The site on this ASCH domain-containing protein from Aeromicrobium poses a problem of mixed chemistry. Its largely helical surface sets acidic side chains beside arginines and nonpolar groups, so a binder must accommodate both signs of charge and an oily surface within one footprint.

Target sequence: MTFTLRAGDRVMVNGRLRNVTALDAVWAPRVRDRLVELARVRSTTTYGALKEDLGLPHPANGFGRILDLVAEDCRRRQEPRLDALVVTVEHDEVGAGHGEGAAAQREKVYAHWV

Starting nanobody (VHH) sequence: QVQLQESGGGLVQAGGSLRVSCAASGRILSASRVAWFRQAPGKEREFLAAMTYSGRTYYGDSVRGRFTISRDYAKNSVDLQLDGLRPEDTAVYYCAAGFNGFDAVDPSRYNYWGQGTQVTVSS

Predicted structure:
């Protein structure tokens, strides 16, 4: 399935205006596809693991924009938020979509993709 | 849930070769790392080789130049080719998988393990 955002799109995600760059348009779909693979095995991941697995060029402070674009793609597809699978190294239940409902969101993701 | 199964073990004479394979009920090639370890009776598990999601490989010192890890996309498996086998290579060979980035040689970083396949090398 084709990623729903394209270079040049302007989107409001999590209270932030994101301009989709050419680099984002290359990498956000790849992050999405990796997160789907992990969803199918009921796994989580981290920024560091994704960077190593995929060779992401984005530094840590730019990764949040990629996760926002993935979350918006999920919203447009009416799918659970895949960015919930990205947790911090020391906090398994919290990732890019911080907050109390992250574990419940992950269970919705697993139910959708498993 | 990932369930791993090793195959290809057996009895072989010194100098011989075997190929052991690691397959999974899920997608083994989705793992961040797939690794082979071995354990002889009374010894600690020994790291042999690992392959990352991106295709990089790592080898333990004891197997340098003799063992080769590879993917088999047709079988959806990660294989270890064992060449130049010696009696001291006799062990149970284990496959392991991890889905988060980490140190490839540390067995505590792998959450999914197979049951093992016996490799016995006779003199």
């Amino acid at each position: 399935m084709t990623f729903t955002l394209r270079a040049g799109d302007r989107v409001m995600v999590n209270g932030r205006l994101r301009n989709v760059t050419a680099l984002d348009a290359v990498w956000a779909p790849r992050v999405r596809d990796r997160l789907v693979e992990l969803a199918r095995v009921r796994s989580t991941t981290t920024y560091g693991a994704l960077k190593e697995d995929l060779g992401l060029p984005h530094p840590a402070n730019g990764f949040g924009r990629i996760l926002d674009l993935v979350a918006e793609d999920c919203r447009r597809r009416q799918e659970p938020r895949l960015d919930a699978l990205v947790v911090t190294v020391e906090h398994d239940e919290v990732g890019a979509g911080h907050g109390e409902g992250a574990a419940a969101q992950r269970e919705k993701v697993y139910a959708h993709w498993v | 849930q990932v369930q791993l199964q090793e195959s290809g073990g057996g009895l072989v004479q010194a100098g011989g070769s075997l190929r052991v394979s690691c397959a999974a009920s899920g997608r083994i090639l989705s793992a961040s790392r797939v690794a082979w370890f071995r354990q002889a009776p009374g010894k600690e598990r020994e790291f042999l080789a690992a392959m990352t999601y991106s295709g990089r490989t790592y080898y333990g010192d004891s197997v340098r130049g003799r063992f080769t890890i590879s993917r088999d996309y047709a079988k959806n498996s990660v294989d270890l080719q064992l060449d130049g086998l010696r009696p001291e290579d006799t062990a149970v060979y284990y496959c392991a998988a991890g889905f988060n980035g980490f140190d490839a040689v540390d067995p505590s970083r792998y959450n999914y393990w197979g049951q093992g396949t016996q490799v016995t090398v006779s003199s």

Residues are numbered sequentially along each chain, not by an antibody scheme. All structures and outcomes here are computed predictions, untested by experiment.

At the start, the binder's CDR1 hydrogen bonds to target R34 through S30 and S32, and forms a salt bridge from R33 to target E52. In CDR2, Y53 lies against target R34, E37 and D53. F99 in CDR3 rests on target L38, V41 and S43, and framework V2 also meets target V41. Each step edits the binder and is compared with the best design so far.

## Step 1: Position 32

S32->R is predicted to boost binding. The CDR1 serine hydrogen bonds to target R34 and D53, whereas arginine lies against target A49 and D53 and forms salt bridges with E52 and D53. Matching this acidic pair with a positive charge probably outweighs the loss of binder F99's contacts with target L38 and S43. The edit is kept.

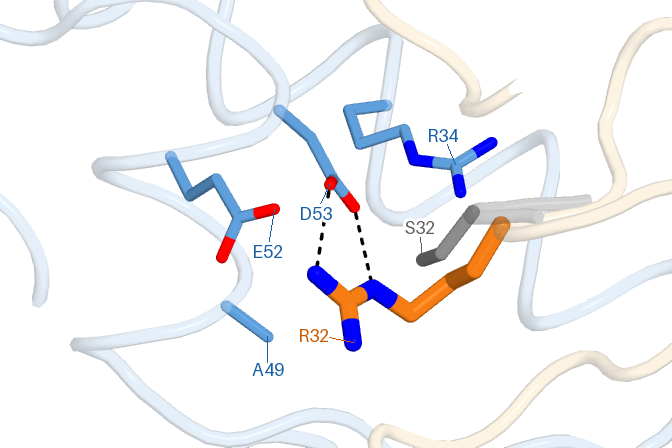
S32->R near target R34, A49, E52 and D53, with the old side chain gray, the new one orange and target residues blue. These views use one predicted model apiece and draw its polar contacts as dashes; a bond that most other predictions lack is treated as absent in the text.

## Step 2: Positions 30, 32 and 100

S30->W/R32->N/N100->F is far inferior by the score, and no reliable binding pose emerges. Asparagine removes the charge facing target E52 and D53, while bulky rings arrive beside target R34 and E37 and near S43 and T44. Any of these could be responsible, and all are dropped.

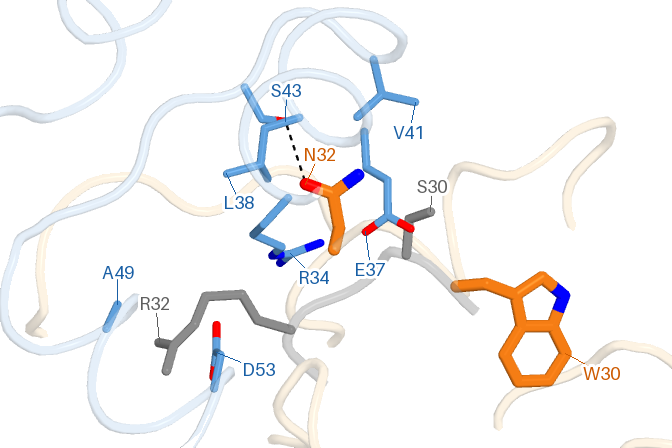
R32->N and S30->W, with target R34, E37, L38, V41, S43, A49 and D53.

## Step 3: Position 30

S30->T leaves the score essentially unchanged. Threonine, like serine, makes a backbone hydrogen bond to target R34 and rests against E37, although binder Y53 stops packing against that glutamate. The extra methyl group seems tolerated, but serine stays for now.

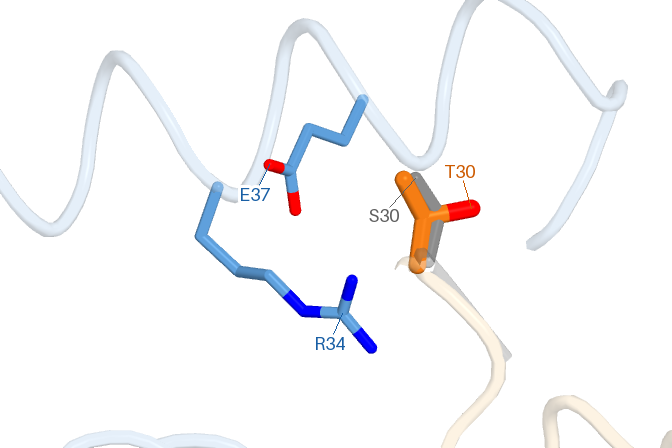
S30->T beside target R34 and E37.

## Step 4: Position 99

F99->S is predicted to diminish binding sharply, leaving the docking uncertain. The CDR3 phenylalanine covers target V41, and a small polar serine probably cannot bury that nonpolar surface. Phenylalanine remains.

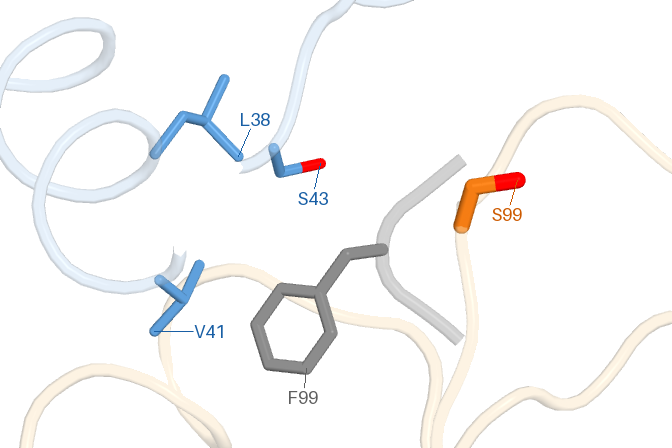
F99->S laid onto the earlier pose, with target L38, V41 and S43.

## Step 5: Position 30

With S30->E, the design is far inferior by the score and has no dependable pose. Serine sits against target E37, so glutamate would bring a longer, negative side chain up to another acid. Repulsion or crowding is the likely cause, and the edit is discarded.

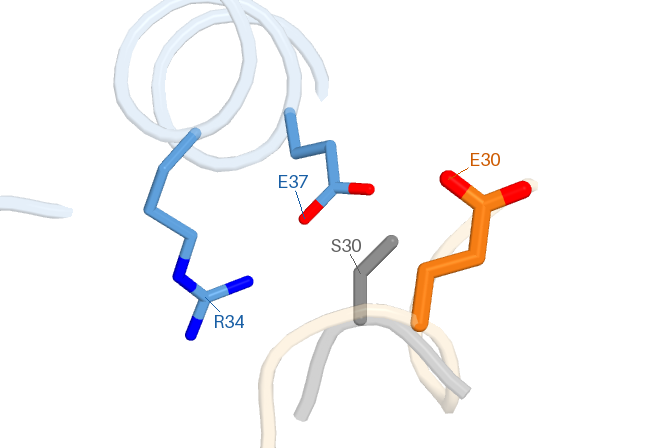
S30->E overlaid on the earlier pose, beside target R34 and E37.

## Step 6: Positions 53 and 109

Y53->G/R109->Y is predicted to diminish binding greatly, and no trustworthy pose remains. Glycine removes the ring that lies across target R34, E37 and D53, along with its hydrogen bond to E37. Tyrosine in CDR3 cannot keep R109's salt bridge to target D92. The two losses cannot be separated here, and neither edit is kept.

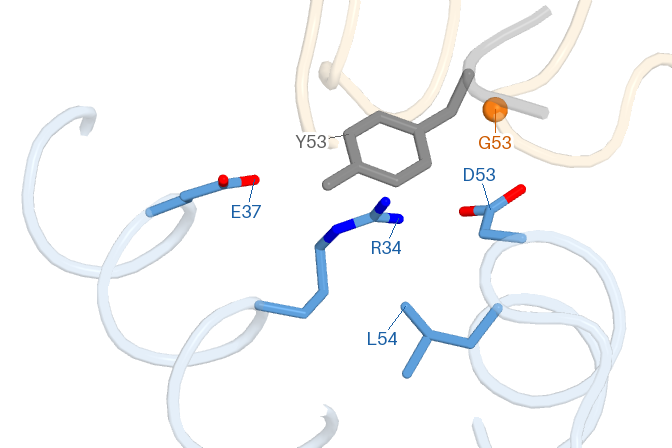
Y53->G, with target R34, E37, D53 and L54.

## Step 7: Positions 27, 100 and 112

R27->S/N100->L/Y112->R proves far inferior by the score, with no clear placement on the target. Binder R27 rests against target R40 despite their like charges, while N100 only grazes target S43 and T44, and Y112 grazes V41. These modest contacts do not explain so large a fall. The set is dropped.

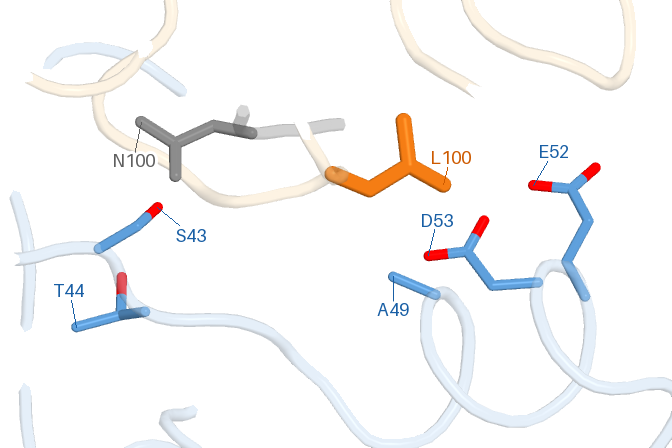
N100->L, with target S43, T44, A49, E52 and D53.

## Step 8: Positions 30, 100 and 102

S30->T/N100->R/F102->N is predicted to boost binding. Threonine preserves the contacts with target R34 and E37. In CDR3, R100 brushes target V89 and V94 as well as S43 and T44, and N102 brushes target E52, where phenylalanine had no steady contact.

Since S30->T alone was neutral, the gain probably involves the CDR3 edits, though such light contacts do not show how. All three carry forward.

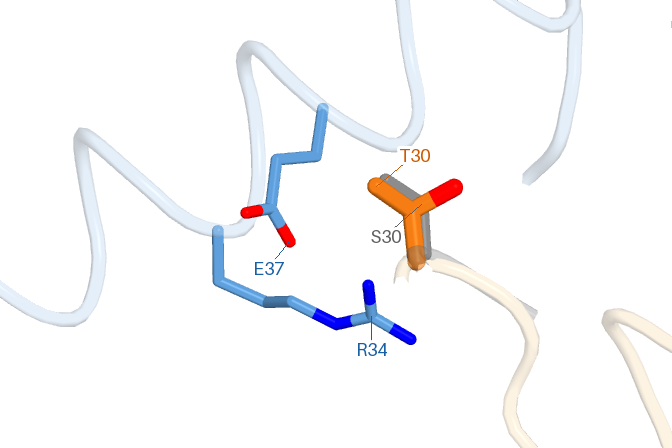
S30->T, shown with target R34 and E37.

## Step 9: Positions 99 and 109

F99->W/R109->H is superior by the score. The larger tryptophan ring reaches target L38 as well as V41, while histidine gives up the salt bridge to target D92 and makes no lasting contact. Wider nonpolar coverage is a plausible reason, consistent with the result for serine at 99, but neither edit is tested alone. Both are kept.

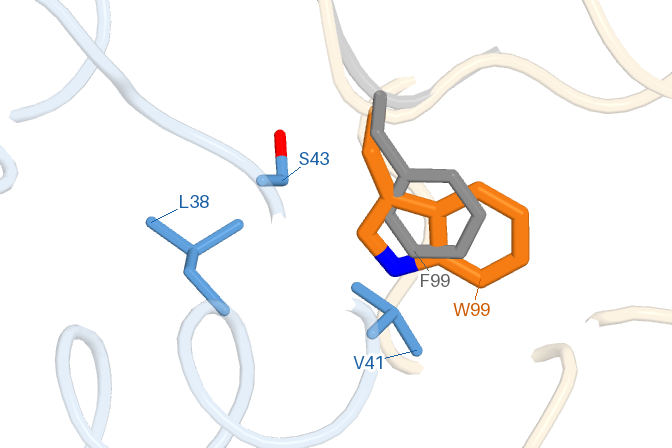
F99->W near target L38, V41 and S43.

## Step 10: Positions 30, 53 and 54

T30->S/Y53->I/S54->A is predicted to diminish binding substantially. Positions 30 and 54 keep their contacts, but isoleucine touches only target D53, losing tyrosine's packing against R34 and hydrogen bond to E37. Binder V2 also leaves target V41. The missing ring and hydroxyl are the leading suspects, and the set is rejected.

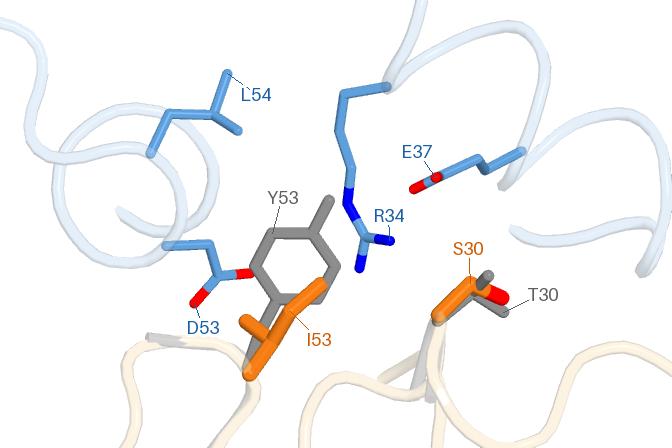
Y53->I and T30->S, with target R34, E37, D53 and L54.

## Step 11: Positions 32, 53 and 56

R32->T/Y53->K/R56->K is far inferior by the score and yields no credible pose. Threonine cannot form salt bridges with target E52 and D53, and lysine at 53 trades a flat ring for a positive charge near target R34. Binder R56 only skims target E52, so the first two edits probably matter more. None is kept.

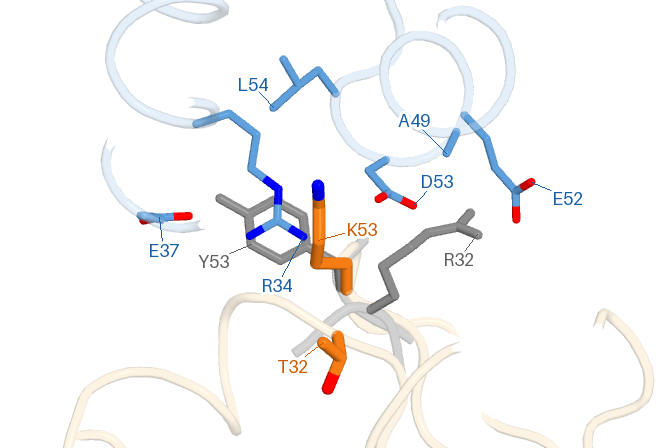
Y53->K and R32->T laid onto the earlier pose, with target R34, E37, A49, E52, D53 and L54.

## Step 12: Position 53

Y53->G alone is predicted to diminish binding severely, and the pose becomes unreliable. This isolates an edit from step 6. Glycine can neither cover target R34 and D53 nor hydrogen bond to E37, and it may also loosen CDR2. Tyrosine stays.

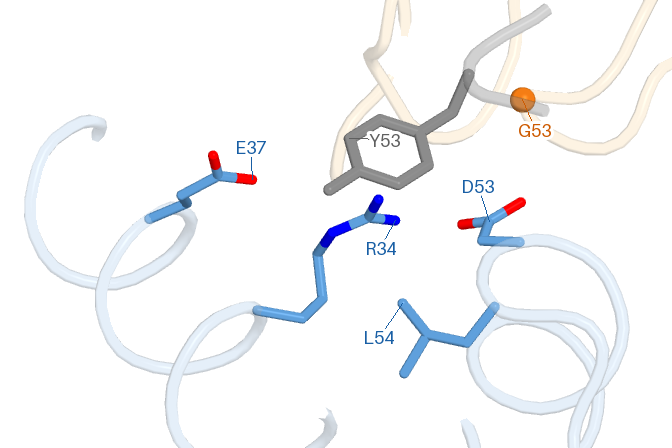
Y53->G amid target R34, E37, D53 and L54.

## Step 13: Position 31

A31->L is inferior by the score. The CDR1 alanine just grazes target R34, whereas leucine settles against target V41 and the pose shifts. Binder R32 moves toward target L38, T44 and T45, losing its packing against A49 and D53 and its salt bridge to E52. The new nonpolar contact apparently fails to repay that displacement, so alanine remains.

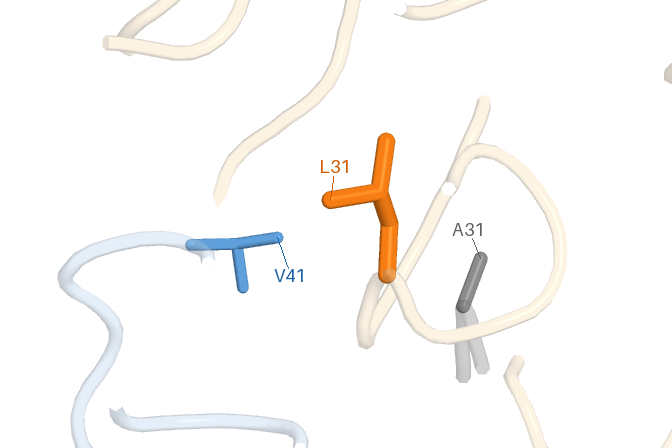
A31->L beside target V41.

## Step 14: Position 32

For R32->A, the prediction is greatly diminished binding, with no settled pose. Alanine offers target E52 and D53 no charge, and it lacks even the hydrogen-bonding hydroxyl of the original serine. This single edit supports the importance of arginine, which is retained.

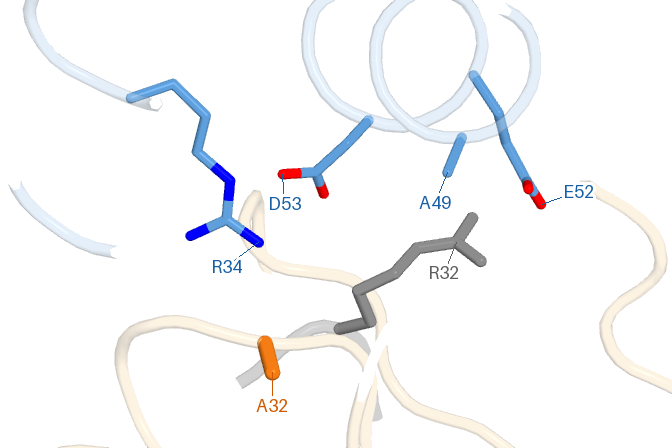
R32->A, with target R34, A49, E52 and D53.

## Step 15: Positions 32 and 112

R32->V/Y112->F is also far inferior by the score, and its docking is uncertain. Valine removes the salt bridges to target E52 and D53, while phenylalanine takes only a hydroxyl from a residue that hardly meets target V41. Given step 14, losing arginine is probably enough to explain this. Both edits are dropped.

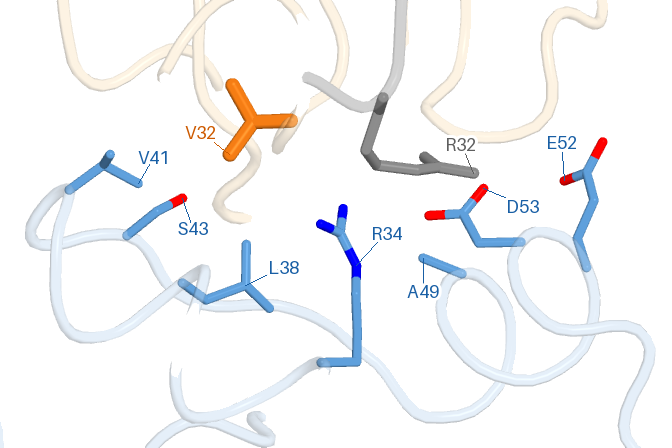
R32->V, with target R34, L38, V41, S43, A49, E52 and D53.

## Step 16: Positions 53 and 54

Y53->W/S54->M is predicted to diminish binding markedly, without a convincing pose. Tryptophan is aromatic but larger, and lacks tyrosine's hydroxyl for target E37. Methionine adds nonpolar bulk where serine skims target E52 and D53. Either could spoil the fit, and neither is kept.

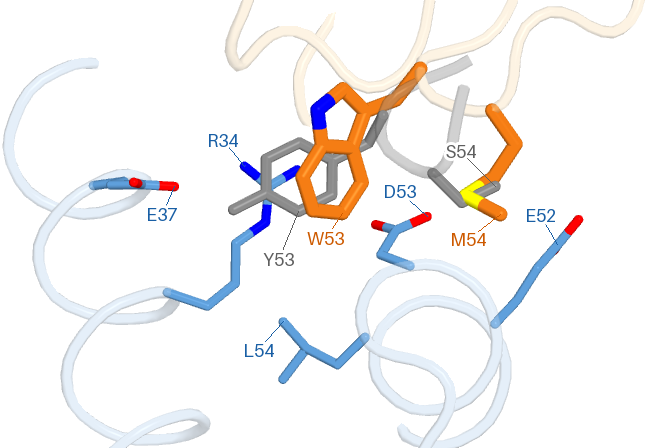
Y53->W and S54->M, with target R34, E37, E52, D53 and L54.

## Step 17: Position 98

G98->N is superior by the score. Neither residue makes steady contact with the target, but nearby binder R100 gains a hydrogen bond to target T44. Replacing flexible glycine may help shape CDR3, an indirect effect. The edit is kept.

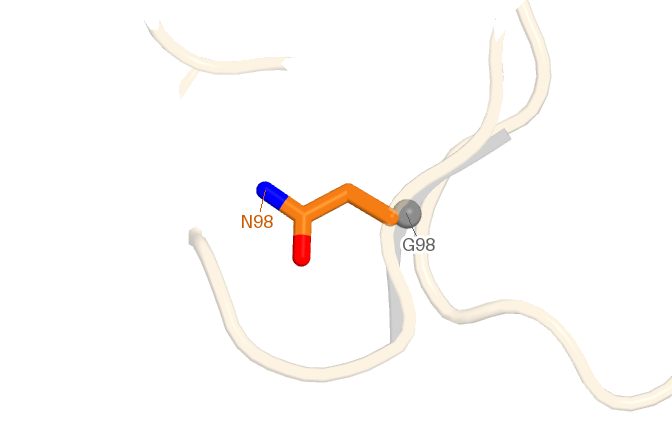
G98->N, with no target residue close enough to be drawn.

## Step 18: Positions 27 and 33

R27->F/R33->Y leaves predicted binding about level. Phenylalanine keeps contact with target V41 but not R40, and tyrosine only brushes target E52, giving up the salt bridge. Either these changes matter little, or relief of repulsion from target R40 offsets the lost bridge. The edits are not adopted.

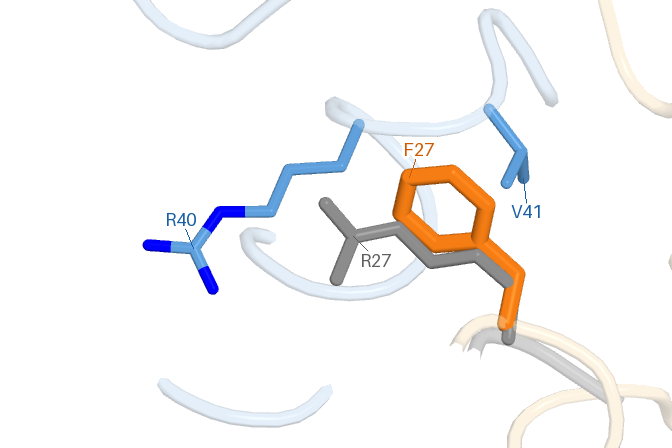
R27->F near target R40 and V41.

## What the target wants

The best design overall comes from step 17 and is far superior to the start by the score, with a confidently predicted interface. It carries S30->T/S32->R/G98->N/F99->W/N100->R/F102->N/R109->H.

Final sequence: QVQLQESGGGLVQAGGSLRVSCAASGRILTARRVAWFRQAPGKEREFLAAMTYSGRTYYGDSVRGRFTISRDYAKNSVDLQLDGLRPEDTAVYYCAANWRGNDAVDPSHYNYWGQGTQVTVSS

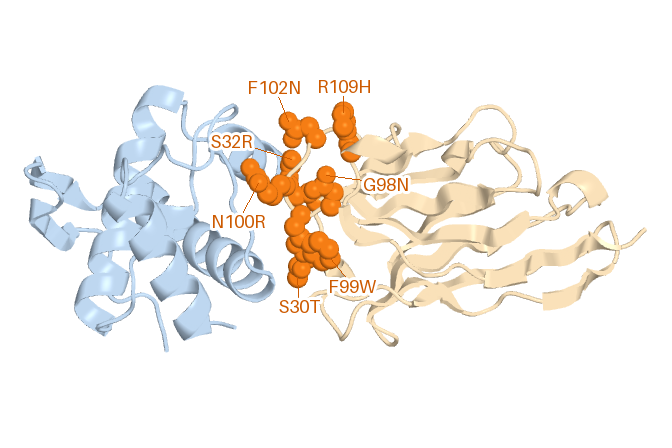
The final complex, with the target pale blue, the binder pale orange and side chains that differ from the start as orange spheres.

The predictions favor an interface carried by three binder positions. Arginine at 32 pairs with target E52 and D53. Tyrosine at 53 covers target R34 and D53 while hydrogen bonding to E37. A large aromatic at 99, tryptophan in the best design, covers target L38 and V41.

Around these, they favor a small serine or threonine at binder position 30, alanine over leucine at 31, and asparagine at 98, which appears to help R100 reach target T44. The binder's arginines at 27, 33 and 109 seem more negotiable.

The predictions argue against nonpolar residues at 32, replacing the tyrosine at 53, shrinking 99 to a small polar residue, placing an acid at 30 beside target E37, and adding bulk at 31 that shifts the pose.